# An antibody Fv against aspartate 1-decarboxylase

The binder covers a patch of strands and adjoining loops on aspartate 1-decarboxylase. Basic side chains on the strands lie among exposed leucines and isoleucine, and an acidic loop borders them.

Target sequence: MRIMLKSKIHRATVTEANVNYIGSITVDKVLMEKADILPGEKVMVVDNTNGNRLETYVLEGEENSGVICMNGGSAHLVNSGDLITLLAFEVTDEIKEPKKIIVDENNKFLKYL

Starting Fv: VH: EVQLVESGGGLVQPGGSLRLSCAASGFDFKLYQMHWVRQAPGKGLEWVGLIRTKTGKTIYDPKFQDRATISADNSKNTAYLQMNSLRAEDTAVYYCARSEALALLYWGQGTLVTVSS VL: DIQMTQSPSSLSASVGDRVTITCRASRDDEIIHNWYQQKPGKAPKVLIYYNDDLAEGVPSRFSGSGSGTDYTLTISSLQPEDFATYYCLQDFVYPYTFGQGTKVEIK

This is the structural model for those sequences.
Amino acid sequence: MRIMLKSKIHRATVTEANVNYIGSITVDKVLMEKADILPGEKVMVVDNTNGNRLETYVLEGEENSGVICMNGGSAHLVNSGDLITLLAFEVTDEIKEPKKIIVDENNKFLKYL
Amino acid sequence: EVQLVESGGGLVQPGGSLRLSCAASGFDFKLYQMHWVRQAPGKGLEWVGLIRTKTGKTIYDPKFQDRATISADNSKNTAYLQMNSLRAEDTAVYYCARSEALALLYWGQGTLVTVSS
Amino acid sequence: DIQMTQSPSSLSASVGDRVTITCRASRDDEIIHNWYQQKPGKAPKVLIYYNDDLAEGVPSRFSGSGSGTDYTLTISSLQPEDFATYYCLQDFVYPYTFGQGTKVEIK
Repeated sequence: MRIMLKSKIHRATVTEANVNYIGSITVDKVLMEKADILPGEKVMVVDNTNGNRLETYVLEGEENSGVICMNGGSAHLVNSGDLITLLAFEVTDEIKEPKKIIVDENNKFLKYL
Repeated sequence: EVQLVESGGGLVQPGGSLRLSCAASGFDFKLYQMHWVRQAPGKGLEWVGLIRTKTGKTIYDPKFQDRATISADNSKNTAYLQMNSLRAEDTAVYYCARSEALALLYWGQGTLVTVSS
Repeated sequence: DIQMTQSPSSLSASVGDRVTITCRASRDDEIIHNWYQQKPGKAPKVLIYYNDDLAEGVPSRFSGSGSGTDYTLTISSLQPEDFATYYCLQDFVYPYTFGQGTKVEIK
């Protein structure tokens, strides 16, 4: 069994960072569906702006809102306005194409990579 | 029709300050990011920074961060670039641009800033 | 910061020639980049975005390609109106950075 890349949201903009919530990342439902990410799924967040990396889980955000909100302790590592990459992995022996997407300035789906 | 019109350029002495304006029309200004890009005479393009007009959040190239301020007035559909402590190397045409689909699709005509004694 | 190194800095070619301009990024990531054309006295105009998507109204003789650190703009059959300076731009990380430009002159 190997840990393989399953999903990637490339070059997303953090819209909010709120230290007063339980640690998580809230992601627009449309982006989750396009990238095959489920509520509660573990993700790695890479901050392209400052180089910080963290692991957390995903909460479902409002459809077509463009929301990418860092909640709780993750908000100390990743600032509102930063560019990030979200990665999700799976444990599998199958060779499958990961779902990799890129988004625009408002976190709307642009295309598969 | 999307239009961007820069103004406020001119001759400034070293150490002086200038405020450039980018008047926007033909789109919902508060839904877009506005960028400033400059070009010294005979030289290449240089990105200065951006503002997300909805929130007022700004990002700068670090080389300008101590002396440039980007702002916006959504009631006037106008973005601003304030430059302080101007030097001769700040002589350039300053463009504003609107990004869309991760490209700078719409540009103004530019306004020339000359820093000279 | 990501530096974009563009080559050549200038070139001369005849109408009908195939022209290739290269832009190299200083970091090996999945970098999104754009190509811009600038004619003397004018603002830049986008030609290519997302590495290879042709902007609306841009002639099909222009194409973009590349991955990793190396990116290429190709003009398949140079026309007189293609006299201009060409820039690549990366917008993957802040600050956004342009290549230094390539001036294309028609013989």

Every structure and binding outcome here is a model's computed estimate, not a measurement. Numbering runs sequentially along each chain. Binder residues are marked heavy or light, and all others belong to the target. Each design is built from and compared with the baseline, the best design up to that point.

## Heavy CDR3 at the acidic loop

Heavy E100S is predicted to be harmful and is dropped. Both residues hydrogen-bond to target E105 through their backbone, so the contacts do not explain the loss.

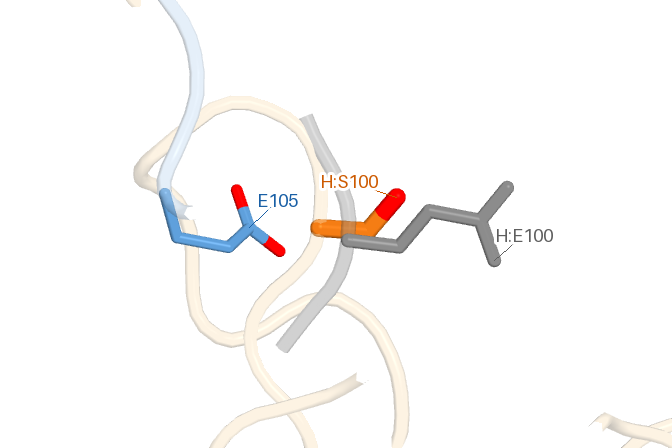
Heavy E100S beside target E105, with the old side chain in gray, the new one in orange and the target in blue. Dashes in these pictures mark polar contacts in a single prediction; some don't hold up in repeat predictions, and the text doesn't count them.

With heavy S99E, predicted binding is improved, and this design becomes the baseline. Glutamate still rests against target E105 but trades serine's hydrogen bond for a normally unfavorable pairing of negative charges. Heavy E100 also loses its bond to E105, while light R27 gains one to the backbone of N48. The nearby positive charge of target R11 may compensate for the repulsion.

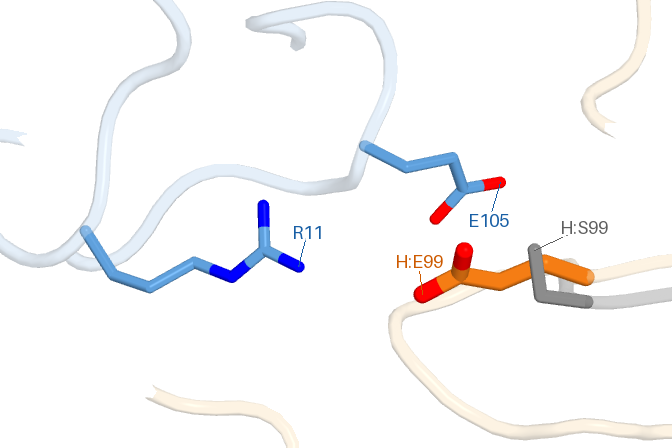
Heavy S99E with target R11 and E105.

## Light CDR3 and the heavy loops

Light D91T leaves predicted binding essentially unchanged, and the baseline stands. This CDR3 position bonds to target R11 through its backbone, which probably explains why threonine can substitute. The bond from light R27 to N48 disappears at no evident cost.

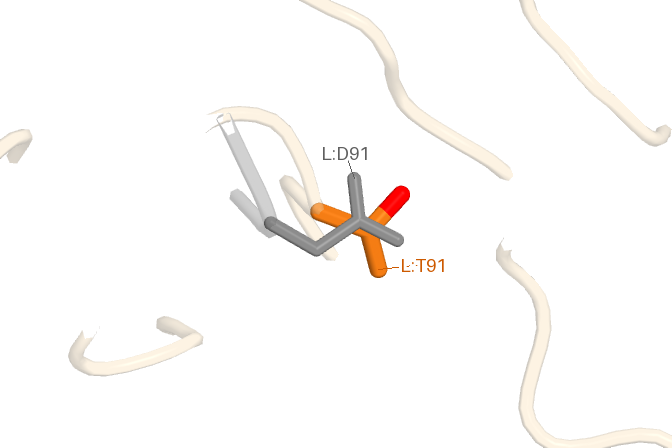
The site of light D91T.

When heavy L31N is combined with light Y94I, the modelled interface deteriorates sharply, and neither swap is kept. In the baseline, heavy L31 in CDR1 only grazes target N106, while light Y94 lies against L83. The variant cannot be placed reliably, so its contacts are unknown. Loss of the aromatic ring is a plausible cause, but the two swaps cannot be separated.

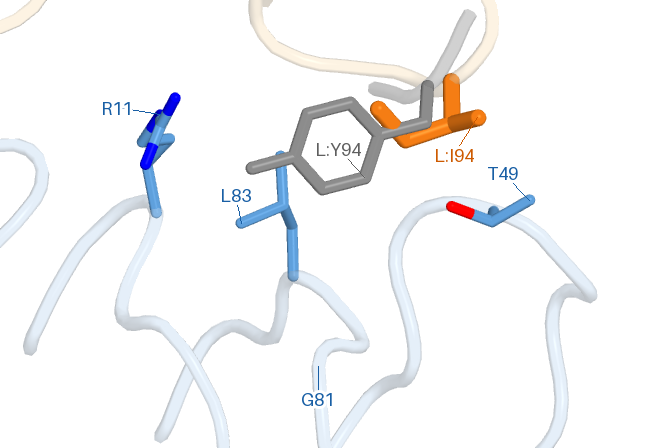
Light Y94I, superimposed on the baseline pose, with target R11, T49, G81 and L83.

Heavy L105E is predicted to be helpful and is carried forward. Neither leucine nor glutamate at this CDR3 position touches the target consistently. The benefit may be indirect, through loop shape or overall charge, but the contacts offer no explanation.

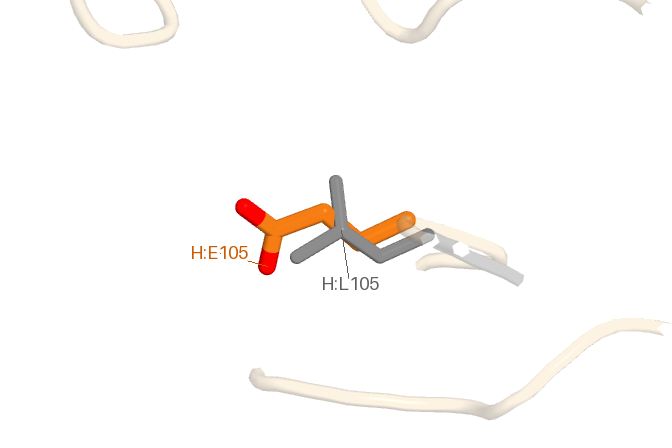
The site of heavy L105E.

Pairing heavy Q33T with heavy E99S greatly reduces predicted binding, so both are discarded. Heavy Q33 in CDR1 lies against target E105 and bonds to its backbone, whereas the shorter threonine hardly reaches it. The restored serine bonds to E105, as does heavy R52, and some hydrophobic contacts form. However, heavy L102 loses its hold on E105, and light F92 leaves R11. The reversion undoes an earlier gain, but its share of this loss is uncertain.

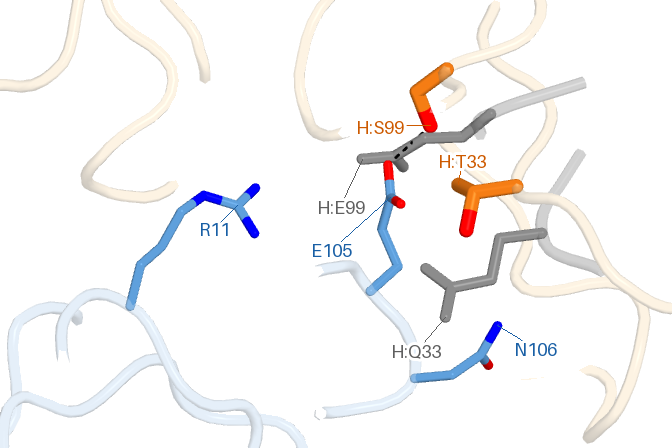
Heavy Q33T and E99S with target R11, E105 and N106.

## The light chain around target H10, R11 and N48

The modelled interface deteriorates with light Y96W, and tyrosine stays. Its hydrogen bond to target R11 gives way to a glancing contact, and heavy L102 no longer nestles against E105. Either the missing hydroxyl or the bulkier ring could be responsible.

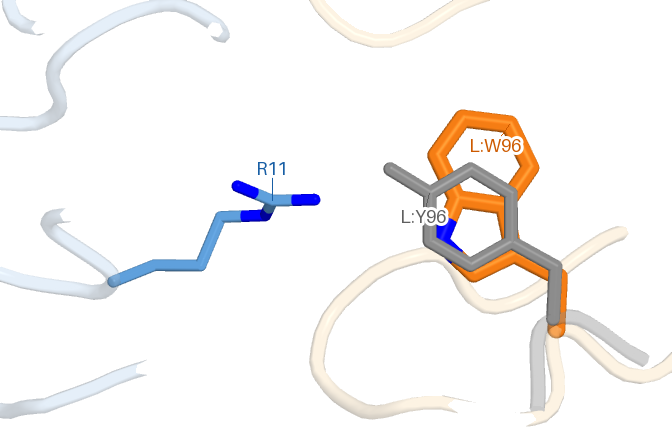
Light Y96W beside target R11.

Light F92W is predicted to be harmless but brings no gain, so it is not adopted. Both rings cover target H10, R11 and N48, suggesting that this CDR3 site has room for either aromatic. Elsewhere, light D53 adds packing against K111, and light E30 loses its salt bridge to K100.

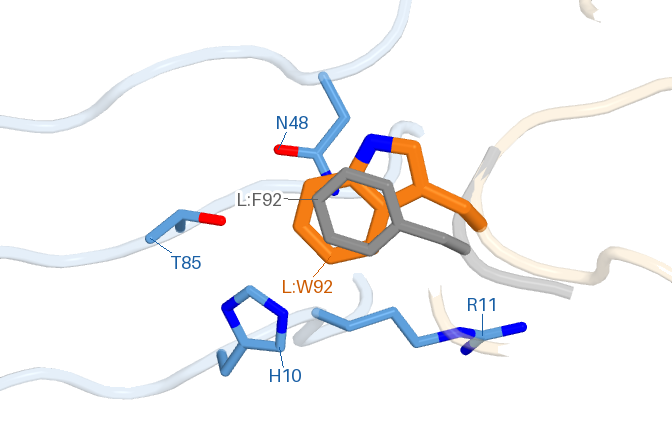
Light F92W with target H10, R11, N48 and T85.

Together, light D91N and V93A improve predicted binding and form the new baseline. Asparagine retains the backbone bond to target R11, and alanine still meets N48. The new contacts arise around them: light I32 reaches I102, and the backbones of light F92 and Y94 bond to N48 and T49, respectively. Less bulk or less charge may let CDR3 settle closer, although neither swap can be credited alone.

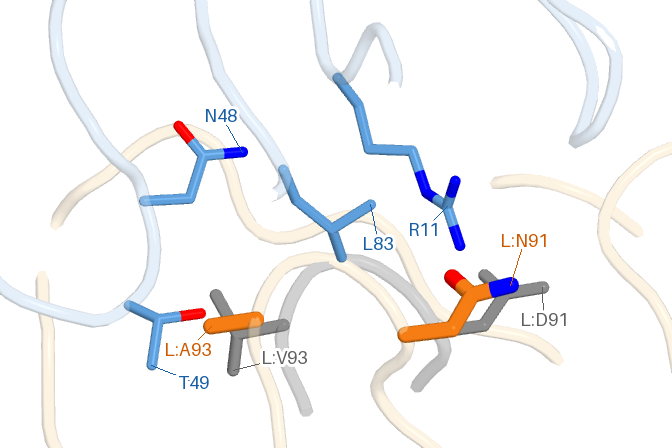
Light D91N and V93A with target R11, N48, T49 and L83.

Predicted binding is reduced by light I32D, which is set aside. Isoleucine in CDR1 spans target H10, R11 and I102, whereas aspartate engages only H10, adding a hydrogen bond there. Light E30 also loses its salt bridges to K8 and K100 and its backbone bond to H10. An added charge at this partly nonpolar site appears to unsettle the loop.

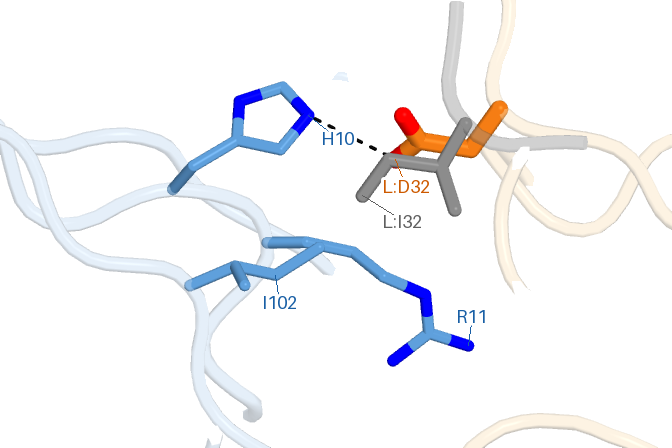
Light I32D with target H10, R11 and I102.

## Heavy CDR2 and the tip of heavy CDR3

Heavy R52I is predicted to be neutral, and the baseline keeps arginine. This CDR2 residue only skims target T13 and G81, and isoleucine skims G81 alone, consistent with a peripheral role. New contacts from heavy L31 to N106 and from light Y94 to G81 and D82 bring no net benefit.

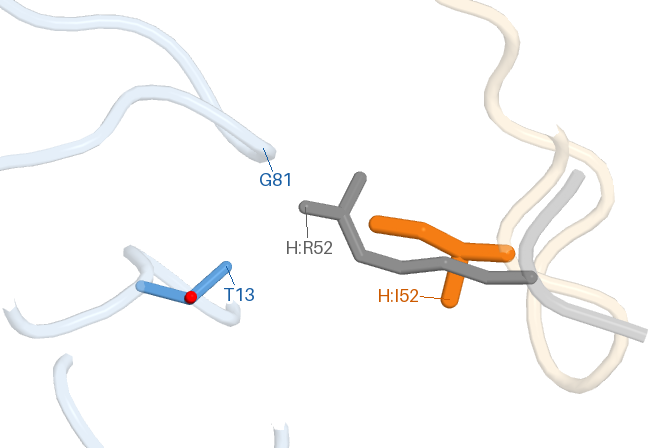
Heavy R52I with target T13 and G81.

Heavy L102Y is predicted to be very harmful and is rejected. Leucine fits among target R11, I102, D104, E105 and L110, with its backbone bonded to E105. Tyrosine reaches V103 and bonds to its backbone but gives up D104 and E105. Light E30, Y50 and F92 also lose contacts, suggesting that the longer ring shifts the fit of both chains.

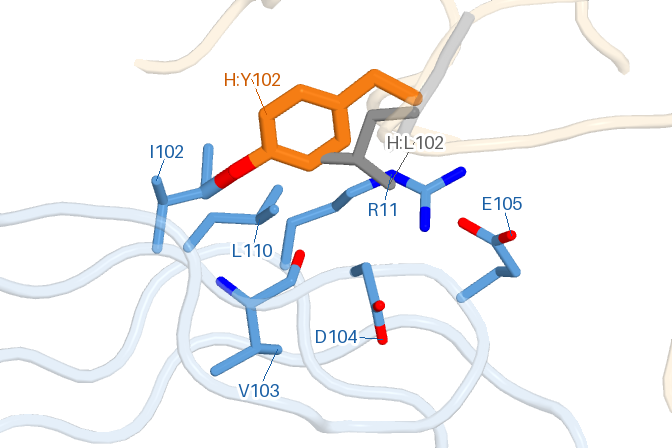
Heavy L102Y among target R11, I102, V103, D104, E105 and L110.

## The edges at target K111 and L83

With light Y50F and A93L, the modelled interface deteriorates severely, and the baseline is retained. Phenylalanine in CDR2 keeps tyrosine's contacts with target L110 and K111 and adds I102, while leucine keeps N48 and adds L83. Polar links break, however: the salt bridges from heavy E99 to R11 and light E30 to K100, and the bond from light R27 to N48. The extra nonpolar contact apparently cannot replace them, and either swap could be the cause.

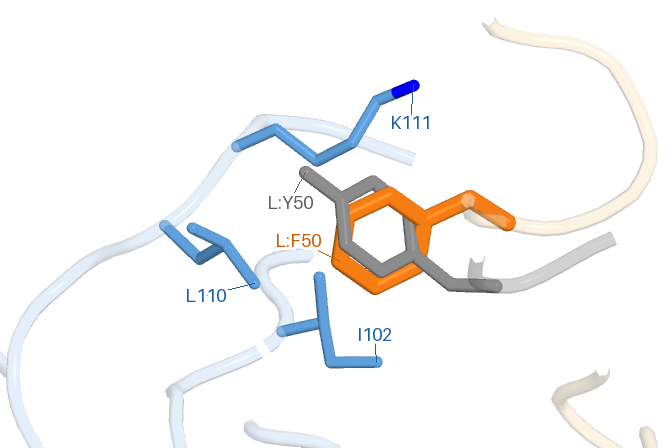
Light Y50F with target I102, L110 and K111.

Predicted binding is about the same after light D53G, which is not carried forward. Glycine gives up the salt bridge to target K111 and makes no lasting contact of its own. Neighboring light D52 pairs with the same lysine, which may make this acid dispensable.

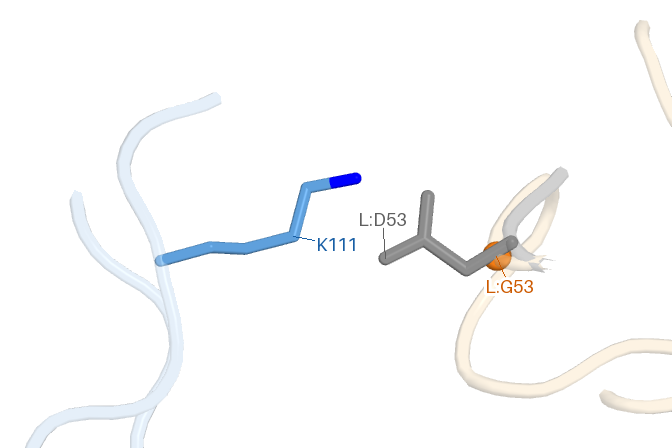
Light D53G beside target K111.

The combination of heavy K57V and light Y96F is predicted to be harmless, without displacing the baseline. Valine in heavy CDR2 loses only faint contacts with target S80 and G81. Phenylalanine loses the hydrogen bond to R11 and leans on L83 instead. This suggests that tryptophan's earlier penalty owes more to bulk than to the missing hydroxyl, though the heavy swap could mask a cost.

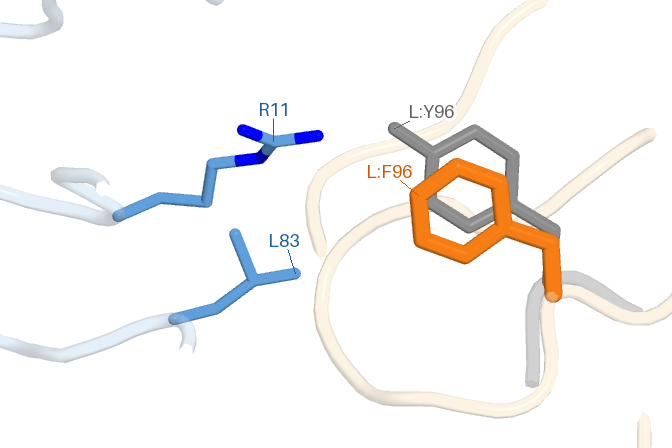
Light Y96F with target R11 and L83.

## The interface as a whole

The best design carries heavy S99E and L105E with light D91N and V93A. Its predicted binding is greatly improved over the start, and its interface is modelled with confidence.

Final Fv: VH: EVQLVESGGGLVQPGGSLRLSCAASGFDFKLYQMHWVRQAPGKGLEWVGLIRTKTGKTIYDPKFQDRATISADNSKNTAYLQMNSLRAEDTAVYYCAREEALALEYWGQGTLVTVSS VL: DIQMTQSPSSLSASVGDRVTITCRASRDDEIIHNWYQQKPGKAPKVLIYYNDDLAEGVPSRFSGSGSGTDYTLTISSLQPEDFATYYCLQNFAYPYTFGQGTKVEIK

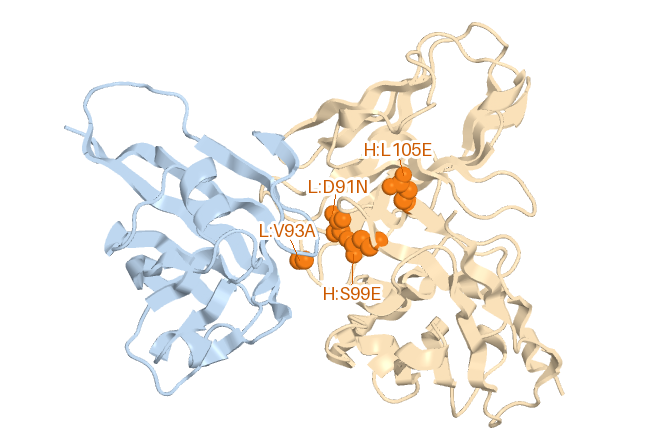
The final complex, with the target in pale blue, the binder in pale orange and side chains that differ from the start as orange spheres.

On the heavy chain, the predictions favor leucine at 102, lodged between target R11, I102, L110 and the acidic loop. They prefer glutamate at heavy 99, where it bridges to R11, and at heavy 100 and 105 for less evident reasons. Heavy Q33 helps hold target E105, although its contribution is not isolated.

On the light chain, they favor a nonpolar residue at 32, an aromatic at 92, and asparagine at 91 paired with alanine at 93. Light E30 and D52 supply acids for the target's lysines, and light Y50 and Y94 are safest retained. Heavy 52 and light 53 appear tolerant, as probably does heavy 57.

The predictions argue against tyrosine at heavy 102, tryptophan at light 96 and aspartate at light 32. On this surface, an added hydrogen bond or hydrophobic contact is not expected to help if it displaces the surrounding packing and salt bridges.